A patch of aromatic and aliphatic side chains bordered by charges poses a double problem: a binder must cover the greasy surface while accommodating the arginines and aspartates around it. Here that patch belongs to a chitin-binding type-2 domain-containing protein from Danaus, and the binder is an antibody Fv.

Target: MFGFRRLLFLFIALVCFAENKAADTSRSKRCMDKSVTPVSCKGATYDGYFMKHPDDCNLFYYCATPQSEAVCVECPNNQQFNAKRRACDAPYRANCNL

Starting design: VH: QVQLVQSGAEVKKPGSSVKVSCKASGGSSEDFAISWVRQAPGQGLEWMGWIFLNFGLTNYAQKFQGRVIITADESSNTAYMELNSLKSEDTAVYYCAKTPTPDEGKIILGGDNPFSIWGQGTMVTVSS VL: DIVLTQTPLSLPVSLGDQASISCRSSQSVVDFDGYKPVHWYLQKPGQSPKLLIYKRPNRYSGVPDRFSGSGSGTDFTLKISRVEAEDLGVYFCSQAGPSFRRTFGAGTKLELK

Predicted complex (target, then binder):
Amino acid sequence: MFGFRRLLFLFIALVCFAENKAADTSRSKRCMDKSVTPVSCKGATYDGYFMKHPDDCNLFYYCATPQSEAVCVECPNNQQFNAKRRACDAPYRANCNL
Amino acid sequence: QVQLVQSGAEVKKPGSSVKVSCKASGGSSEDFAISWVRQAPGQGLEWMGWIFLNFGLTNYAQKFQGRVIITADESSNTAYMELNSLKSEDTAVYYCAKTPTPDEGKIILGGDNPFSIWGQGTMVTVSS
Amino acid sequence: DIVLTQTPLSLPVSLGDQASISCRSSQSVVDFDGYKPVHWYLQKPGQSPKLLIYKRPNRYSGVPDRFSGSGSGTDFTLKISRVEAEDLGVYFCSQAGPSFRRTFGAGTKLELK
Repeated sequence: MFGFRRLLFLFIALVCFAENKAADTSRSKRCMDKSVTPVSCKGATYDGYFMKHPDDCNLFYYCATPQSEAVCVECPNNQQFNAKRRACDAPYRANCNL
Repeated sequence: QVQLVQSGAEVKKPGSSVKVSCKASGGSSEDFAISWVRQAPGQGLEWMGWIFLNFGLTNYAQKFQGRVIITADESSNTAYMELNSLKSEDTAVYYCAKTPTPDEGKIILGGDNPFSIWGQGTMVTVSS
Repeated sequence: DIVLTQTPLSLPVSLGDQASISCRSSQSVVDFDGYKPVHWYLQKPGQSPKLLIYKRPNRYSGVPDRFSGSGSGTDFTLKISRVEAEDLGVYFCSQAGPSFRRTFGAGTKLELK
């Protein structure tokens, strides 16, 4: 499974494993600290939907499908999410106001 | 300059699986999106899906949903494409492709950017 | 998904001719600057595709200025002002959707008469 569930359970599950590191994804501490507004993927109008994070300009949510749980992701390199382009971008181009 | 080097050709039987690798060399571990595109003999290009290496986020073309699994090993800058339940129609050259390195630090999540760098292709033949 | 229709599928030319390849989308293509990204690739026999034109009308690094891309809305065109032997091969148009989905035209084979 994916980063948010694996961060905590990887440490707990160490006893069993042979844990698979081929898809290692670390969940951002910023995602855990800053994500306070509940988010649902049900509003996604297509698969592979990127949406603005309601609480932090340096974060975004990803929905693999409308039925998926939203995955919080931190933009790398201090970039901010540009909602018009649905991409991480330099802050002055992202124009994120929270 | 980043180069994408793919694993060698494979011959498979119907119903089996194939896993093709794509290693990015000369780039940073922060390379963002790798797509897989296939081309059946004498046919056009068909996009299969993408992965962001850093995040493990994936998206699959609906035609391949449920049969394709794209994974990555960030420590080795390698993406993998696994195609299950192979049929003769899956005989094709499989390419990995990457969007350009971001200019001025911008990160490209993929949407509107081209494939500037392509692997050499991996021929997968599915025959009984 | 957006369907891209390329015409012609085969384009016989003499060296030095002007060539023009059309790519029409099933839906209007719009992005940040009013266009959805439409890109053009050349594939020579036995080789991987190579990027020529991206986000109309930008030429990729090392692409000669005899190549140009134009168009808007649903109609996009690649032009070659004077065809050289190295330009022969199959040309593909491509578009990128909002979820990073790609579709490709069927290709146009540029070949000698």

Every structure and binding outcome below is a computational prediction, not a measurement. Numbering is sequential along each chain. Antibody residues are marked heavy or light, and unmarked residues are the target's. Each mutant is built on and compared with the current lead, initially the starting design.

What does heavy Phe55His/Leu57Val/Leu109Ala do?

Result: It ranks lower. Heavy Leu109 in CDR-H3 nestles among Phe50, Phe60, Phe81, Ala87 and Cys88, whereas alanine makes no lasting contact. In CDR-H2, heavy His55 loses Pro76, and heavy Val57 loses Phe60 and Val73. The antibody shifts, probably because so much hydrophobic packing disappears at once.

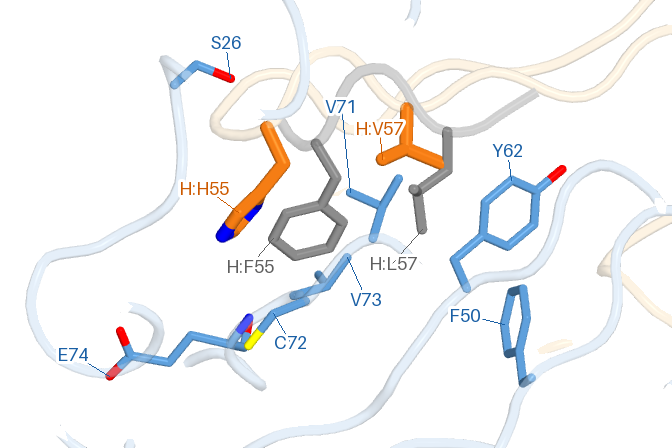
Heavy Phe55His/Leu57Val near target Tyr62 and Val73, with old side chains gray, new ones orange and target residues blue. Each close-up shows one of several predicted models, with close polar atoms joined by dashes; the text counts only contacts that most of the models share.

How does heavy Asn54Ser/Gly56Trp with light Arg101His fare?

Result: The ranking is about the same. Heavy position 54 stays off the target, heavy Trp56 only grazes Lys21, and light position 101 brushes Asp47 with either side chain. These positions appear peripheral in this pose.

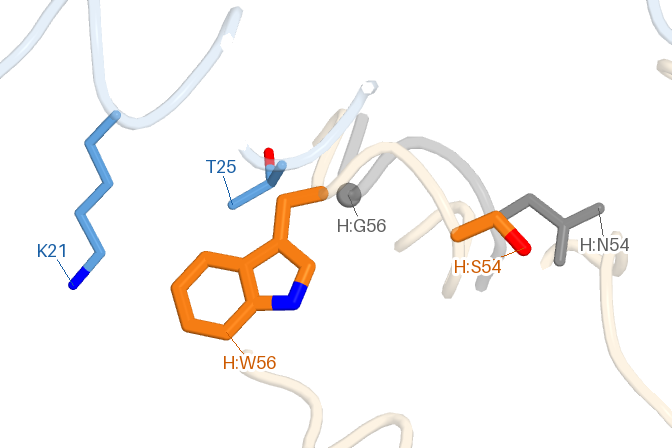
Heavy Asn54Ser/Gly56Trp with target Lys21 and Thr25.

What follows from heavy Asn59Pro/Gly105Trp?

Result: The calculation strongly disfavors it and cannot place the antibody reliably. In the lead, heavy Asn59 skims Asp47, Gly48 and Tyr62, and the heavy Gly105 backbone hydrogen-bonds to Gln79. Either proline's rigidity or tryptophan's bulk could upset that arrangement.

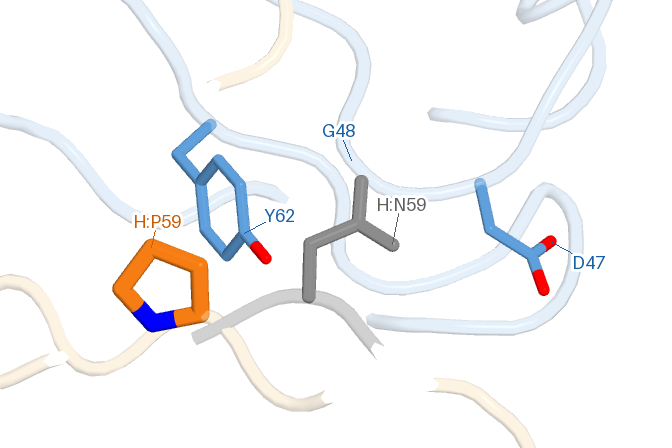
Heavy Asn59Pro with target Asp47, Gly48 and Tyr62.

What about heavy Asn54Leu/Thr58Phe/Asp112Glu?

Result: This mutant comes out ahead in the prediction and becomes the current lead. Heavy Leu54 grazes Pro76, heavy position 58 keeps its backbone hydrogen bond to Tyr62, and heavy position 112 trades a salt bridge with Arg85 for slight contact with Arg86. The antibody resettles, adding a salt bridge from heavy Lys106 to Asp89 and a main-chain hydrogen bond from heavy Gly110 to Arg86, while light Phe100 leaves Phe50. The gain may come from this new seating, and no single mutation can be credited.

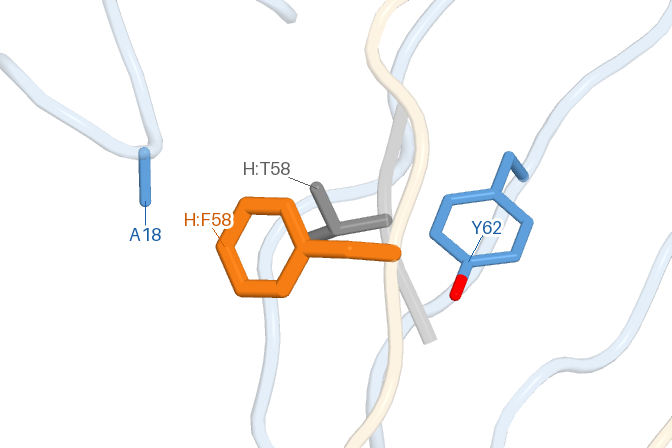
Heavy Thr58Phe with target Ala18 and Tyr62.

How does heavy Leu54Ile/Leu109Trp compare?

Result: It comes out behind. Heavy position 54 still grazes Pro76. Heavy Trp109 reaches Phe50 and Phe60 but lacks leucine's Phe81 contact and main-chain bond to Arg86. The nearby bonds to Gln79 and Arg93 also go, suggesting that the large ring displaces CDR-H3.

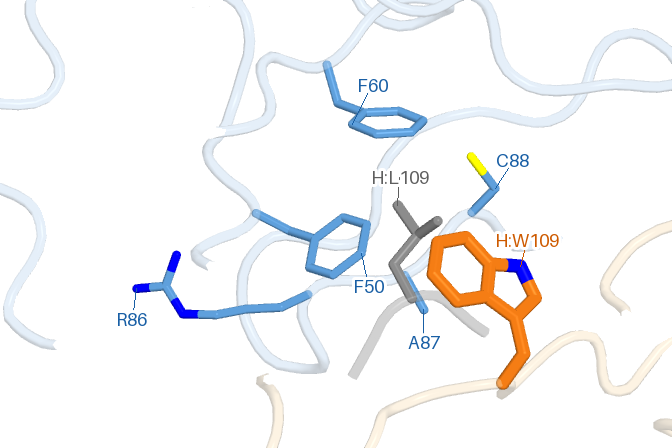
Heavy Leu109Trp near target Phe50 and Phe60, with the old binder laid onto the new pose.

What happens with heavy Gly56Arg/Gly105Asp/Gly110Asp?

Result: It ranks level with the lead, which stays. Both aspartates preserve the glycines' backbone bonds, to Gln79 and Arg86, so neither bond requires glycine. Heavy Arg56 merely brushes Ala23 and Asp24. Heavy Lys106 loses its salt bridge, while light Phe100 regains Phe50.

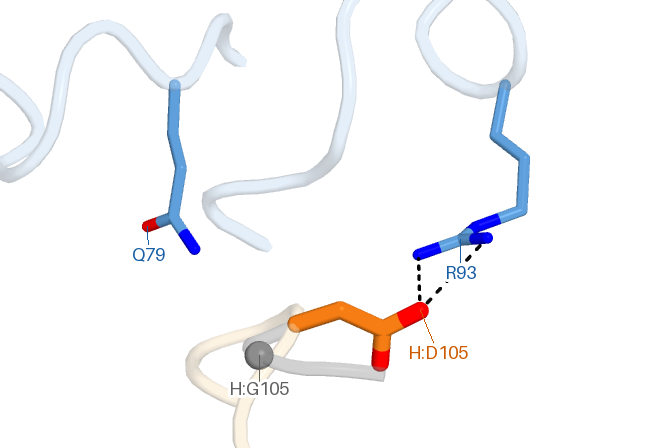
Heavy Gly105Asp with target Gln79 and Arg93.

Where does heavy Gly56Trp/Leu57Val with light Phe32Trp land?

Result: It ranks below the lead. Light Trp32 rests more fully against Lys84, Arg85 and Arg86, and heavy Trp56 skims Ala22 and Ser26. Heavy Val57, however, keeps Tyr62 but loses Phe50 and Val73. Valine is one carbon shorter than leucine, and that lost reach is the likeliest cost.

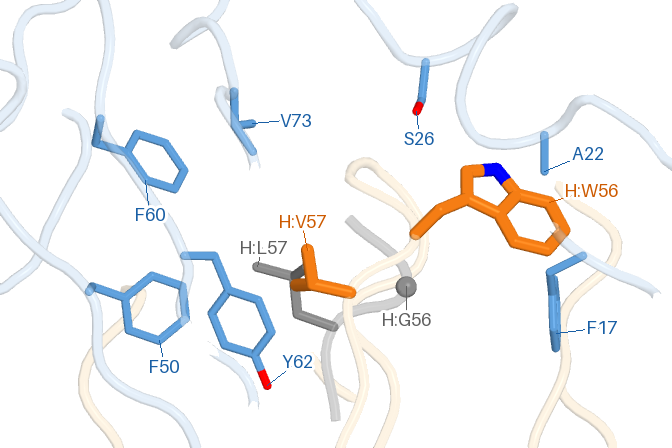
Heavy Gly56Trp/Leu57Val with target Ser26, Phe50, Tyr62 and Val73.

What is the effect of heavy Leu109Met/Gly110Ala with light Phe32Tyr?

Result: The calculation has no clear preference, and the lead stays. Heavy Met109 still lies against Phe50, Phe60 and Ala87, although both heavy positions lose their main-chain bonds to Arg86 and light Tyr32 leaves the target. Flexible, nonpolar methionine seems a passable substitute for leucine.

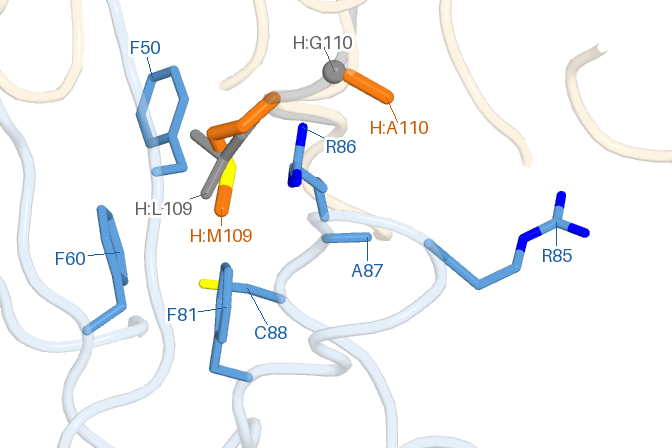
Heavy Leu109Met/Gly110Ala with target Phe50, Phe60 and Arg86.

How does heavy Ile107Tyr/Glu112Pro do?

Result: It falls far behind in the prediction. Heavy Ile107 sits against Pro76 and pairs its backbone with Cys88; tyrosine instead turns to Arg85 and Ala87. Heavy Pro112 makes no stable contact, the antibody moves, and the bonds to Gln79 and Arg93 vanish. Tyrosine's new hydrogen bond to Arg85 apparently cannot compensate for a rearranged loop.

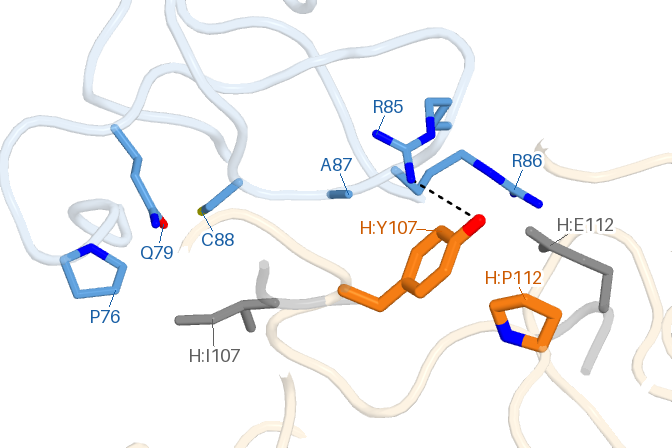
Heavy Ile107Tyr/Glu112Pro with target Pro76, Arg85 and Cys88.

What comes of heavy Leu57Tyr/Leu109Gly?

Result: It ranks far lower, with no trustworthy binding geometry. In the lead, both leucines meet Phe50 and its hydrophobic neighbors. Glycine removes one side chain and tyrosine enlarges the other, plausibly leaving a hole beside a crowded spot.

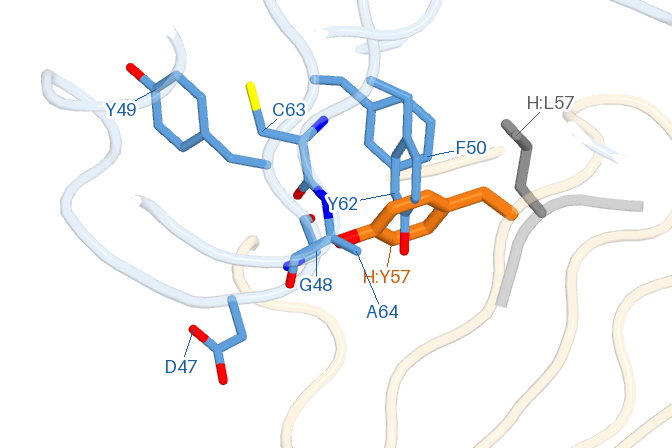
Heavy Leu57Tyr laid onto the lead's pose, near target Phe50 and Tyr62.

How does the prediction treat heavy Gly105Ile/Ile107Val/Gly110Asp?

Result: The mutant is strongly disfavored, and its placement is uncertain. All three positions supply backbone hydrogen bonds in the lead. Heavy Gly110Asp is tolerated in an earlier combination, so suspicion falls on the branched heavy Ile105 near Gln79 or the shortened heavy Val107 near Pro76.

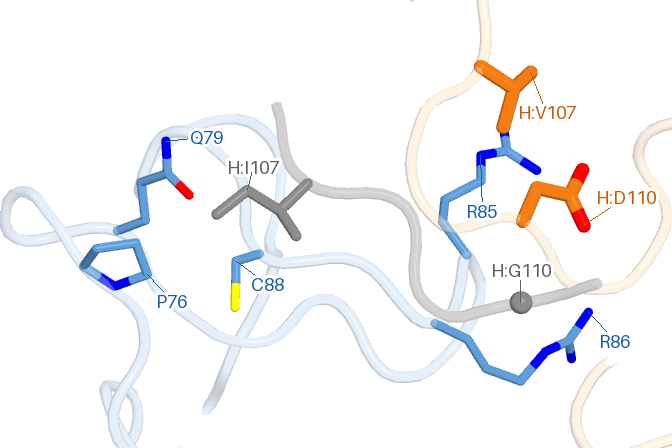
Heavy Ile107Val/Gly110Asp laid onto the lead's pose, near target Pro76, Arg86 and Cys88.

What about heavy Gly56Asp/Leu109Ile with light Ser99Thr?

Result: It comes out far behind. Light Thr99 retains Tyr46, and heavy position 56 loses only a faint Lys21 contact. Heavy Ile109, though, leaves the phenylalanine cluster and just brushes Ala87 and Cys88. The pose changes, and heavy Ile107 loses its backbone bond. Isoleucine matches leucine in size but branches nearer the backbone, so shape may be the problem.

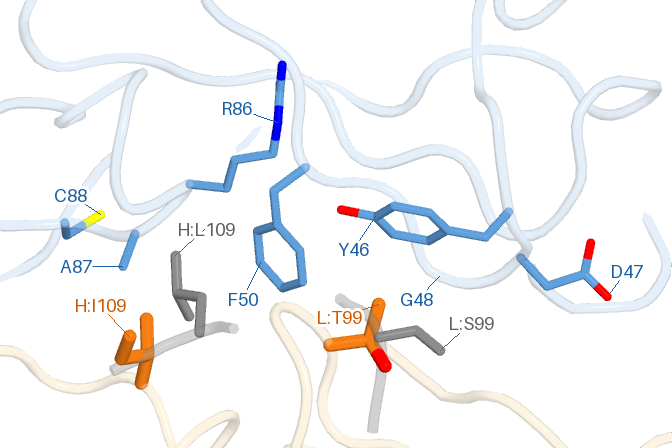
Heavy Leu109Ile and light Ser99Thr with target Tyr46, Phe50 and Ala87.

What does heavy Phe55Trp with light Ser99Asp do?

Result: The ranking drops sharply. Heavy Trp55 still covers Phe60, Val73 and Pro76, and light Asp99 still meets Tyr46. Elsewhere, heavy Glu104 loses Arg93 and heavy Lys106 loses Ala87, but the contacts do not explain so large a drop.

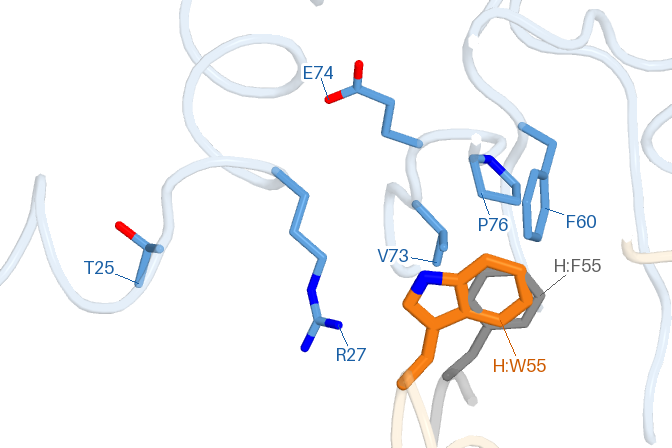
Heavy Phe55Trp with target Phe60, Val73 and Pro76.

How does heavy Gly105Leu/Ile107Arg fare?

Result: The calculation puts it far behind and finds no dependable pose. Arginine brings a charge where heavy Ile107 makes nonpolar contact with Pro76 and Cys88, and leucine adds bulk near Gln79. Either could be responsible.

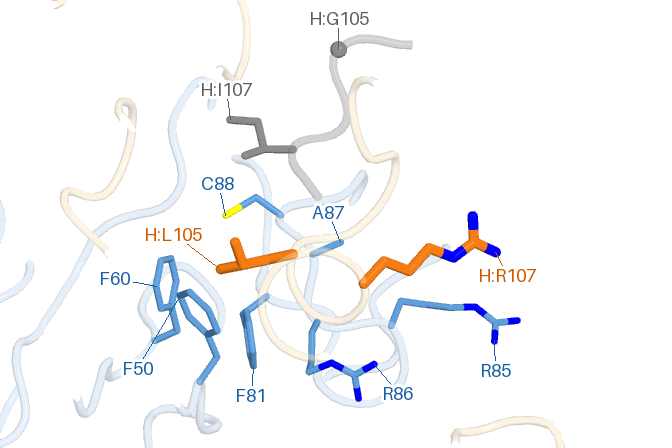
Heavy Gly105Leu/Ile107Arg laid onto the lead's pose, with target Phe60, Arg86 and Cys88.

Where does heavy Trp50Met/Phe55Tyr/Leu109Trp stand?

Result: It ranks far below the current lead. Heavy Trp50 lies against Phe50 and Tyr62, while methionine makes no lasting contact. Heavy Tyr55 gains a hydrogen bond to the Glu74 backbone but loses Phe60 and Pro76, and heavy Trp109 leaves the phenylalanine cluster to rest on Pro76, Ala87 and Cys88. The antibody moves, and the bonds to Gln79 and Arg93 break. Lost packing against the target's aromatic rings probably outweighs the new hydrogen bond.

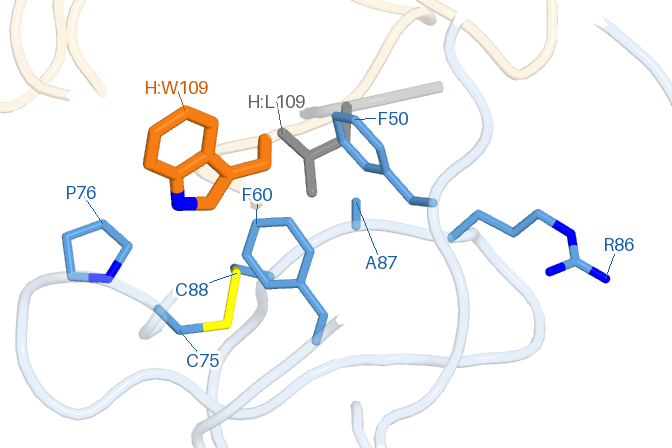
Heavy Leu109Trp with target Phe50, Phe60, Pro76 and Cys88.

What happens with heavy Lys106Val and light Phe32Ala?

Result: The mutant ranks higher and becomes the current lead. Heavy Val106 stays against Asp89, giving up lysine's salt bridge but also removing a positive charge close to Arg93. Light Ala32 drops faint contacts with Lys84, Arg85 and Arg86, and heavy Glu104 loses its salt bridge to Arg93. Relief of repulsion may contribute, although the two mutations are not tested separately.

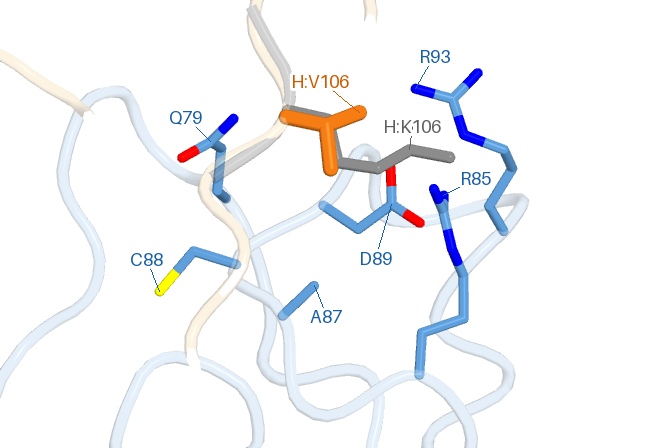
Heavy Lys106Val with target Asp89 and Arg93.

This lead is the best design overall and ranks far above the start in the prediction. It carries heavy Asn54Leu/Thr58Phe/Lys106Val/Asp112Glu and light Phe32Ala.

Final design: VH: QVQLVQSGAEVKKPGSSVKVSCKASGGSSEDFAISWVRQAPGQGLEWMGWIFLLFGLFNYAQKFQGRVIITADESSNTAYMELNSLKSEDTAVYYCAKTPTPDEGVIILGGENPFSIWGQGTMVTVSS VL: DIVLTQTPLSLPVSLGDQASISCRSSQSVVDADGYKPVHWYLQKPGQSPKLLIYKRPNRYSGVPDRFSGSGSGTDFTLKISRVEAEDLGVYFCSQAGPSFRRTFGAGTKLELK

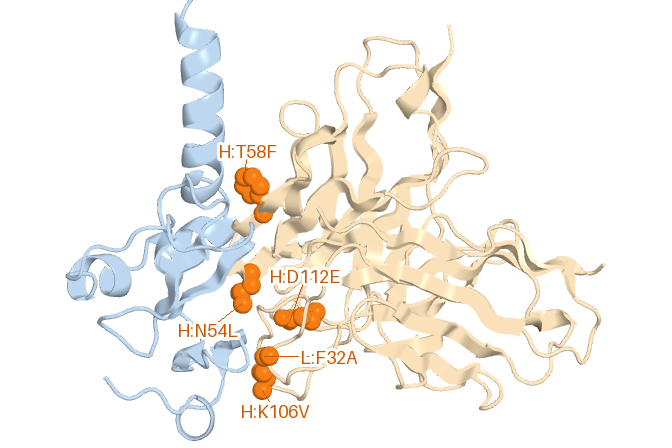
The final complex, target pale blue and binder pale orange, with side chains that differ from the start as orange spheres.

The predictions favor a closely fitted hydrophobic center. In CDR-H3, that means heavy Leu109 among Phe50, Phe60 and Phe81, with methionine apparently tolerated, and heavy Ile107 against Pro76 and Cys88. In CDR-H2, heavy Trp50, heavy Phe55 and heavy Leu57 cover the surface around Tyr62 and Val73, while heavy Phe58 reaches Cys16.

Around this center, the favored design makes backbone hydrogen bonds from heavy positions 105, 107, 109 and 110 to Gln79, Cys88 and Arg86. Salt bridges join heavy Glu112 to Arg86 and light Arg101 to Asp47, light Pro98 and light Ser99 rest on Tyr46, and uncharged valine suits heavy position 106.

Mutants are disfavored when they shorten or enlarge heavy Leu57, replace heavy Trp50, heavy Phe55 or heavy Ile107, put a bulky hydrophobic residue at heavy position 105, or give heavy position 109 a tiny, very large or beta-branched residue. Because these mutations all come in combinations, each warning is an inference.